The starting design was a 63-residue minibinder whose two helices, joined by a loop, lay against a winged helix-turn-helix transcriptional regulator from a species of Allokutzneria.

Target sequence: MTVQLGATARDSGSCGGDLGPSGCQAHRVLDLIDGKWSVDVLLALKHGPVRHGQLRRAIGGVSQKMLTQTLRDLERARLVSREVRESTVTTVEYSLAPAGHSLLALLRQMHDWAVENISRPAYTT

Starting design: MKSREELRRRFRAFAESLLEEFLKEFLSKRPPGDDSSFFSSYVYRIFKTYASRVFDEVIRRRA

Predicted complex (target, then binder):
């Protein structure tokens, strides 16, 4: 059983010294993996309801097709809620569901732990 | 002194413990007929992807 954590799939090396988000092929392959945009969408929704076009602009670099699929998956997982308001014009907005808010909080806890325990060797008391 | 591999293992263990608690709480709250397998797999993917990103960024700051 191979752990599908993806990170170290025996890649011989990242981009070497040649960085730049646009120059790394290995990075782009990982970007095509399912769920790549999910965290970016969750973060973009943390401050309240947002329409599809506003999300795409806020995230940048995501195609309309990828964003639409990401929102479908997030809604299916009930991390995001989709609201349709019907008046003279139908309006669709997305917002975080309670599980979505809780997941972001856990992601922050994970980040804070890493900063405290990896960036600061030897000091944990 | 801890190697990069050891730090990654410790971080992953901590991150997975958080994820287990999250999944335990929210799997029990899903409505009838909901696809719990999709929920678990998708949340795990999100968490794993972000964890990898966080580790790489933070370990770089040690250098």
């Amino acid at each position: 059983m191979t752990v599908q954590l993806g990170a170290t799939a025996r890649d011989s090396g990242s981009c070497g010294g040649d960085l730049g988000p646009s120059g790394c092929q290995a990075h782009r392959v990982l970007d095509l993996i399912d769920g790549k945009w999910s965290v970016d969408v969750l973060l973009a929704l943390k401050h309240g309801p947002v329409r599809h076009g506003q999300l795409r602009r806020a995230i940048g670099g995501v195609s309309q097709k990828m964003l639409t699929q990401t929102l479908r998956d997030l809604e299916r997982a009930r991390l995001v809620s989709r609201e349709v308001r019907e008046s003279t014009v139908t309006t669709v907005e997305y917002s975080l569901a309670p599980a979505g808010h809780s997941l972001l909080a856990l992601l922050r806890q994970m980040h804070d732990w890493a900063v405290e325990n990896i960036s600061r060797p030897a000091y944990t008391t | 002194m801890k190697s990069r591999e050891e730090l990654r293992r410790r971080f992953r263990a901590f991150a997975e413990s958080l994820l287990e608690e999250f999944l335990k709480e929210f799997l029990s709250k899903r409505p009838p007929g909901d696809d719990s397998s999709f929920f678990s797999s998708y949340v795990y993917r999100i968490f794993k992807t972000y964890a990898s990103r966080v580790f790489d960024e933070v370990i770089r700051r040690r250098a």

Binder helix 1 laid hydrophobic side chains along the target from Ala99 to Ile118, with Phe11 against target Met110 and Trp113. The loop formed salt bridges with target Arg76 and Arg78, and helix 2 ran from target Ala77 past Val39 to Ser119. All structures and effects described here were computed predictions, not measurements. Each mutant was built on, and compared with, the best design so far, termed the incumbent.

## Mutant 1

With Phe22Leu/Thr49Arg/Tyr50Glu, predicted affinity rose above that of the starting design. Leu22 kept target Ser102, Leu103 and Leu106 but released Ala99, while Glu50 kept target Val39 and Leu107 but released Met110. Arg49 formed a salt bridge with target Asp34, where threonine had lacked a stable partner. The contributions were not separated, and all three changes were carried forward.

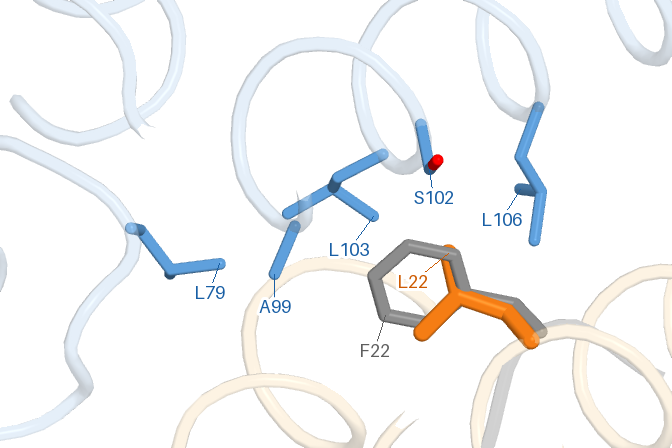
Phe22Leu beside target Ser102, Leu103 and Leu106, with the old side chain gray, the new one orange and target residues blue. The close-ups each come from a single predicted structure, whose polar contacts are dashed; a bond that most other predictions lack is treated as absent in the text.

## Mutant 2

Arg10Phe/Arg45Met/Val58Ser was expected to weaken binding greatly. Arg10 had touched target Trp113, Arg45 target Ile33, and Val58 the patch around target Ile118. The mutant could not be placed reliably, so no new contacts explained the loss, and it was discarded.

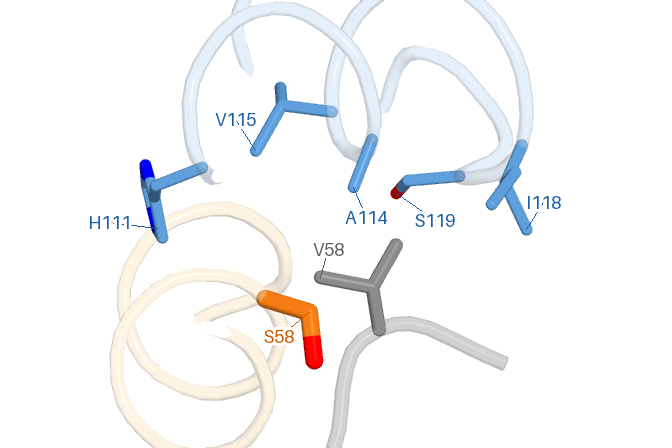
Val58Ser overlaid on the incumbent's pose, near target Ala114, Val115 and Ile118.

## Mutant 3

The computed verdict on Tyr42Leu/Ala51Leu/Val58Ala was beneficial, and it became the incumbent. Leu42 gave up a hydrogen bond to target Ser38 but reached Ile33 while retaining Asp73, Leu74 and Ala77. Leu51 offered target Met110 a larger nonpolar surface, and Ala58 gained a backbone hydrogen bond to target Ser119. Redistributing bulk may have seated helix 2 better.

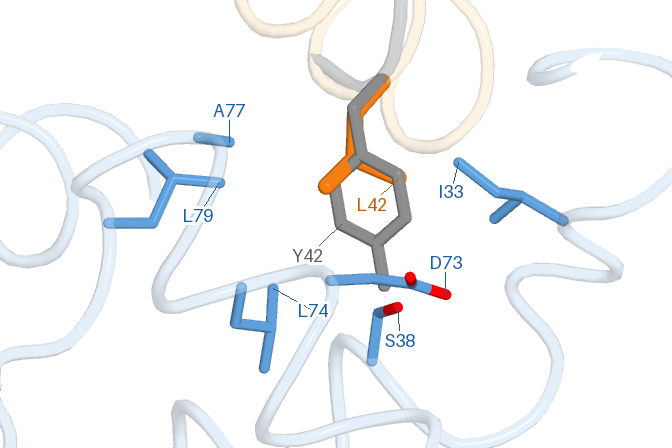
Tyr42Leu near target Ile33, Ser38 and Leu74, with the old binder overlaid on the new pose.

## Mutant 4

For Ala15Thr/Phe26Met/Phe39Arg, predicted affinity stayed level, and the incumbent was retained. Thr15 still met target Met110, whereas Met26 kept only Ala99 of the target's Pro98, Ala99 and Ser102. Arg39 brought a like charge near target Arg78, a cost perhaps offset by new contacts from binder Glu50 and Val54 to target Met110.

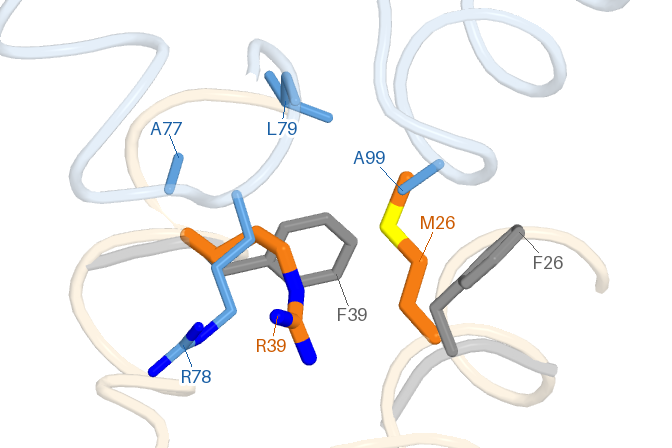
Phe26Met/Phe39Arg near target Ala77, Arg78 and Ala99, with the old binder overlaid on the new pose.

## Mutant 5

Phe26Glu/Asp34Glu/Leu51Val was expected to leave binding much as it was, and was not adopted. Glu26 touched target Ala99 and hydrogen-bonded to Ser102, suggesting that this site could accommodate polarity. Glu34 preserved the salt bridge to target Arg78, and Val51 still reached target Met110.

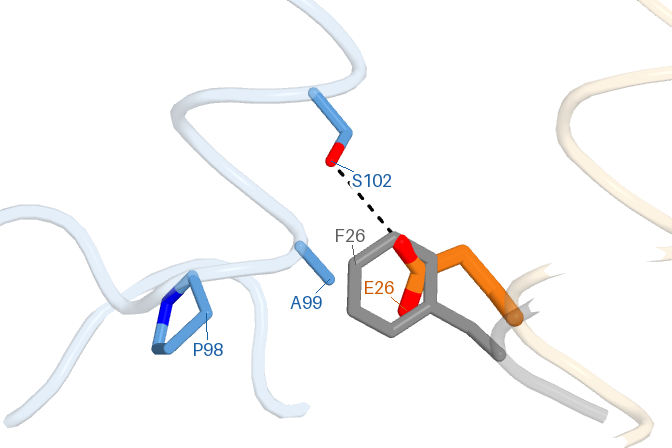
Phe26Glu beside target Pro98, Ala99 and Ser102.

## Mutant 6

Phe26Leu/Phe39Tyr/Leu42Gly was predicted to be detrimental and was set aside. Leu26 kept only target Ala99, and Tyr39 exchanged target Ala77 and Ala99 for Arg78. Gly42 merely grazed target Ala77. Lacking a side chain, glycine may have left a gap and loosened the helix, outweighing a new salt bridge from binder Arg45 to target Asp31.

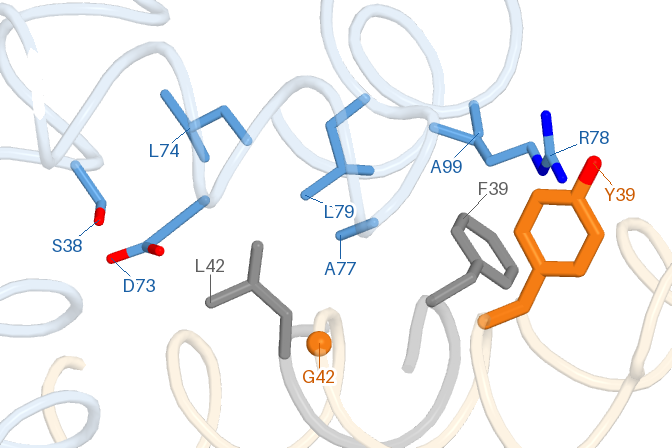
Phe39Tyr/Leu42Gly near target Leu74, Ala77 and Arg78.

## Mutant 7

With Leu19Ala/Phe47Tyr/Ala58Val, modelled affinity fell sharply, and the incumbent stood. Ala19 almost lost target Leu106, and Tyr47 only brushed target Leu107 and Met110, a nonpolar surface that may have suited its hydroxyl poorly. Val58 lacked alanine's backbone hydrogen bond to target Ser119. Any of these losses could have contributed.

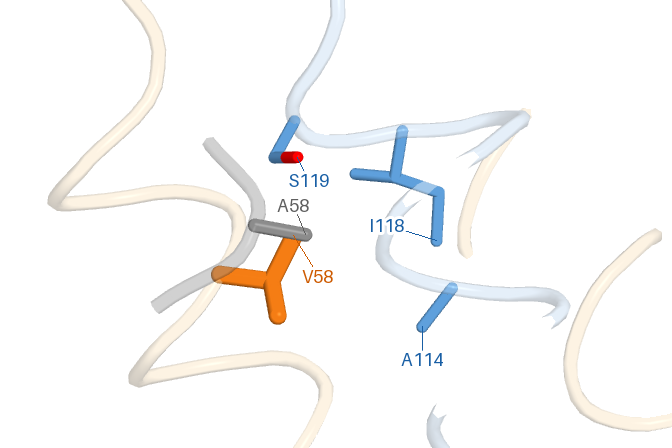
Ala58Val beside target Ala114, Ile118 and Ser119.

## Mutant 8

Phe11Asp/Phe26Tyr/Leu42Phe was expected to weaken binding severely and was rejected. Asp11 held none of phenylalanine's contacts with target Met110, Trp113, Ala114 and Ile118, and the binder shifted. Tyr26 hydrogen-bonded to the backbone of target Ala99, while Phe42 traded target Ile33 for Leu79. Replacing a well-packed ring with a charge seemed the likeliest cause.

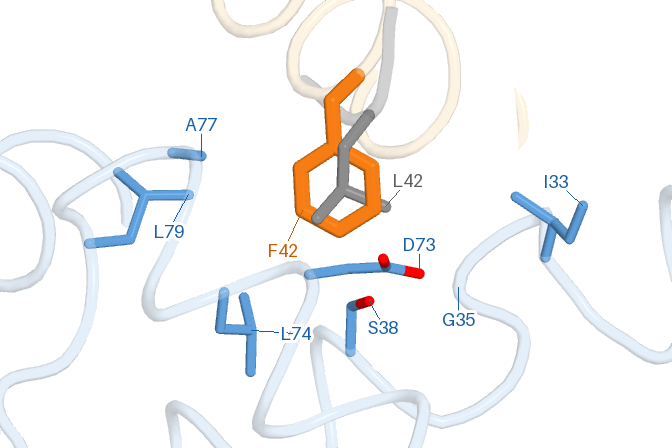
Leu42Phe among target Asp73, Leu74, Ala77 and Leu79.

## Mutant 9

The prediction for Leu19Phe/Phe26Tyr/Glu50Lys was unfavorable, and the changes were dropped. Despite its size, Phe19 scarcely reached target Leu106, and Tyr26 left the patch around target Ala99 for a glancing contact with Ala77. Lys50 kept target Val39 and Leu107, so the contacts revealed no cost of the charge reversal itself.

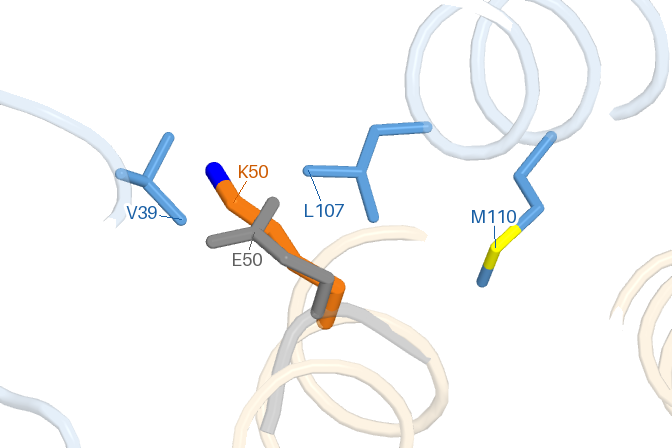
Glu50Lys beside target Val39, Leu107 and Met110.

## Mutant 10

For Phe11Leu/Leu18Glu/Asp34Met, predicted affinity fell far below that of the incumbent, which was kept. No dependable pose emerged. The changes removed the ring against target Trp113, charged a position facing target Leu106, and eliminated the acid paired with target Arg78, each a plausible cost.

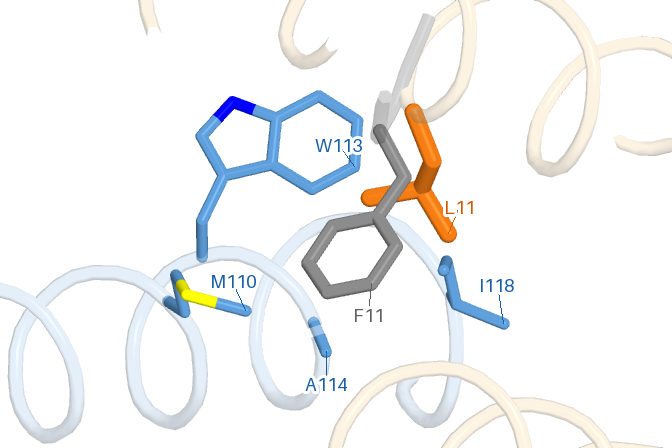
Phe11Leu overlaid on the incumbent's pose, near target Met110, Trp113 and Ile118.

## Mutant 11

Phe14Gln/Phe26Ile/Ile59Phe was expected to leave binding essentially unaltered and was not retained. Gln14 still lay against target Trp113, and Phe59 against target Ile118, while Ile26 kept only target Ala99. Neither position 14 nor 26 appeared to require an aromatic ring.

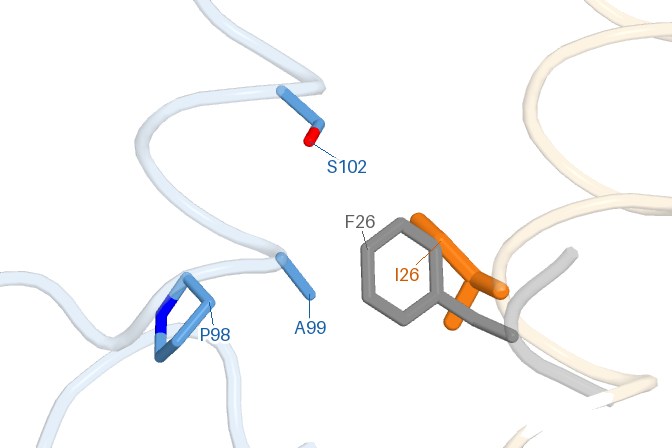
Phe26Ile beside target Pro98, Ala99 and Ser102.

## Mutant 12

Ala15Leu/Arg49Thr/Glu50Tyr was computed to be strongly detrimental and was discarded. Leu15 stayed on target Met110, Thr49 met target Val39 instead of Lys36, and Tyr50 regained target Met110, but binder Leu19 lost target Leu106. The reversions at 49 and 50 may have undone the first mutant's gain, although crowding by Leu15 was also possible.

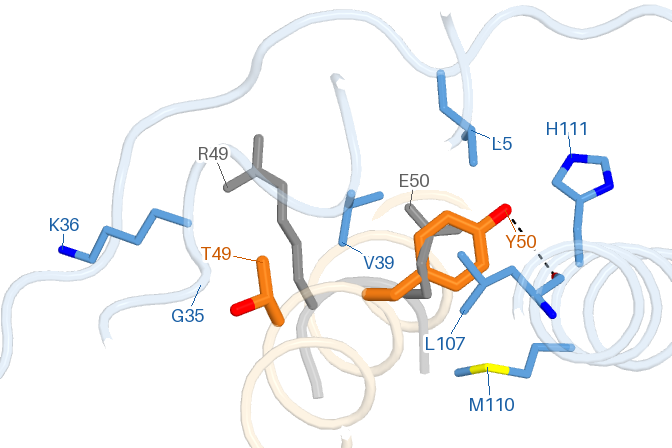
Arg49Thr/Glu50Tyr near target Lys36, Val39, Leu107 and Met110.

## Mutant 13

With Leu18Gln/Leu42Gln/Phe47Val, modelled affinity held level, and the incumbent remained. Gln18 kept target Leu106 but lost Gln109, Gln42 retained only target Ala77, and Val47 touched target Leu106 as well as Met110. The contacts did not readily explain why so much lost packing at position 42 was tolerated.

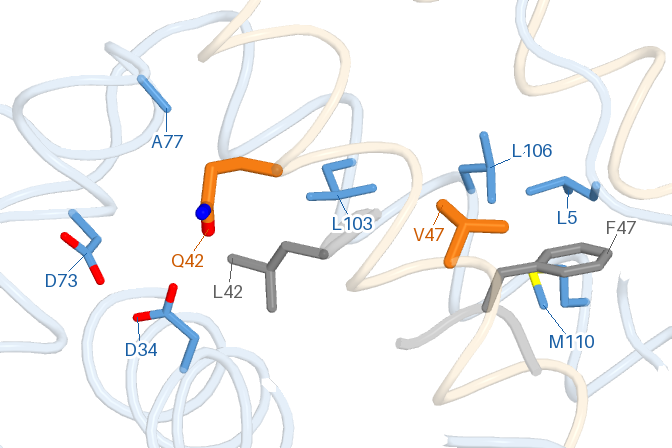
Leu42Gln/Phe47Val near target Ala77, Leu106 and Met110.

## Mutant 14

Ala15Val/Leu18Arg/Leu22Met was expected to weaken binding and was not carried forward. Arg18 lost target Gln109, and Met22 lost target Ser102. Val15 remained on target Met110 while binder Leu51 lost it, suggesting that the two helices had repacked less favorably.

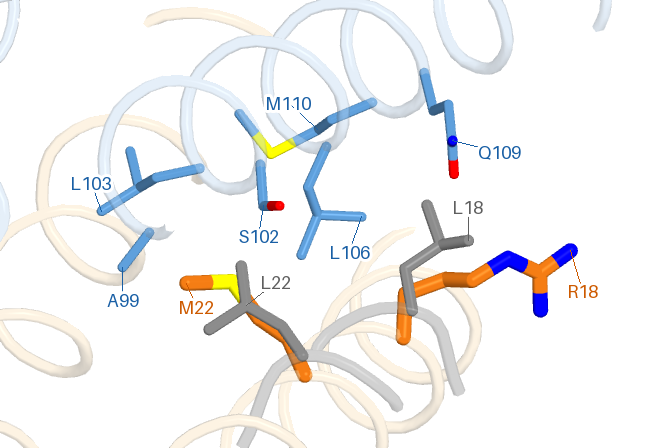
Leu18Arg/Leu22Met near target Ser102, Leu103, Leu106 and Gln109.

## Mutant 15

Lys29Gly/Arg49Leu/Arg61Met was predicted to be inconsequential, leaving the incumbent in place. Before and after, position 29 had no stable partner and position 61 only skimmed target Ser119. Leu49 touched target Gly35 instead of Lys36, implying that a positive charge was dispensable here.

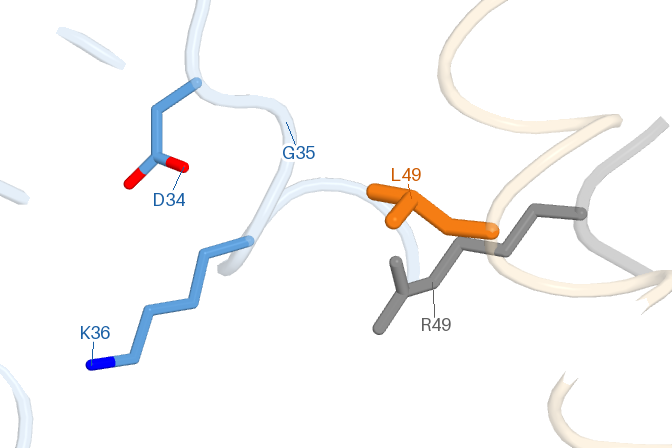
Arg49Leu beside target Asp34, Gly35 and Lys36.

## Mutant 16

For Leu7Phe/Leu22Asp/Phe38Ala, predicted affinity dropped steeply, and the mutant was rejected without yielding a reliable pose. Leu7 had touched target Ile118, Leu22 target Leu103 and Leu106, and Phe38 target Ile33, Asp73, Arg76 and Ala77. A carboxylate facing leucines and the loss of a broadly packed ring were both plausible causes.

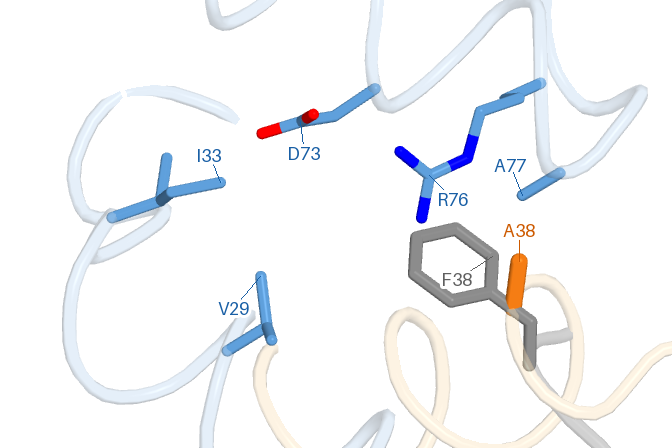
Phe38Ala near target Ile33, Asp73, Arg76 and Ala77.

## Mutant 17

Leu7Lys/Asp35Glu/Glu50Gln was expected to leave binding about the same and was not adopted. Lys7 still touched target Ile118, and Glu35 maintained the salt bridge to target Arg76. Gln50 kept target Val39 and Leu107, suggesting that position 50 did not need a negative charge.

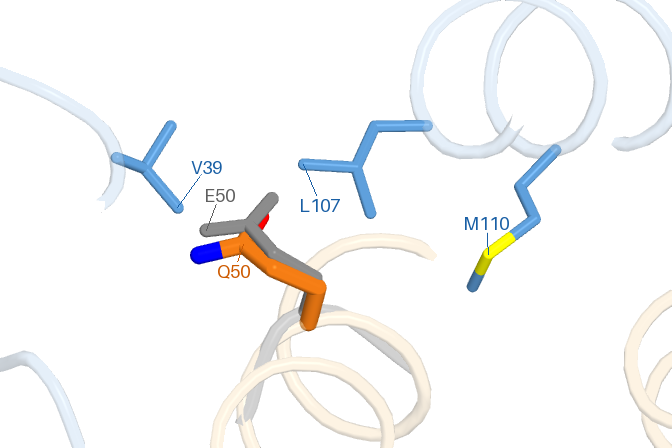
Glu50Gln beside target Val39, Leu107 and Met110.

## The resulting design and the target's preferences

The best design overall was mutant 3, which carried Phe22Leu/Tyr42Leu/Thr49Arg/Tyr50Glu/Ala51Leu/Val58Ala. It was predicted to bind better than the starting design, through a confidently modelled interface.

Final design: MKSREELRRRFRAFAESLLEELLKEFLSKRPPGDDSSFFSSLVYRIFKRELSRVFDEAIRRRA

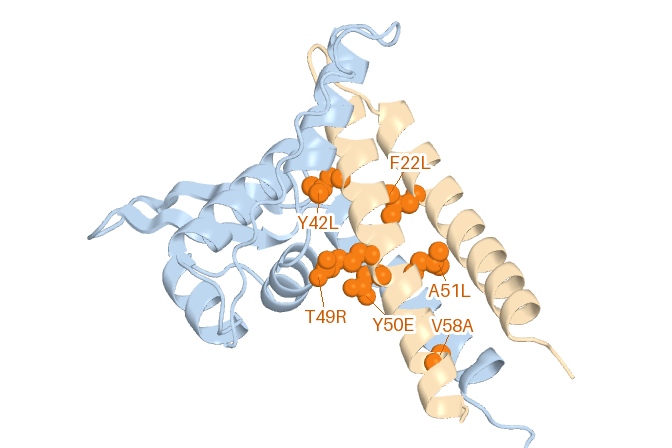
The final complex, with the target pale blue, the binder pale orange and side chains that differ from the start as orange spheres.

Because changes always came in groups, preferences at single positions remained inferences. The predictions favored a hydrophobic binder face: Phe11 against target Met110 and Trp113, Leu19 and Leu22 against target Leu106, Phe38 and Leu42 between target Ile33 and Ala77, and leucine or valine at 51 on target Met110. They also favored a small alanine at 58 near target Ser119, glutamate or glutamine at 50, and acids at 34 and 35 facing target Arg78 and Arg76. Binder position 26 accepted varied side chains, and 14, 18 and 42 tolerated glutamine.

The predictions argued against acids at binder positions 11 and 22, stripping the side chain at 38 or 42, and replacing Leu19. Valine or leucine at 15, lysine or tyrosine at 50, and valine or serine at 58 likewise accompanied weaker predicted binding. Overall, the predictions favored nonpolar side chains sized to fit the target's helical surface, flanked by acidic partners for its arginines.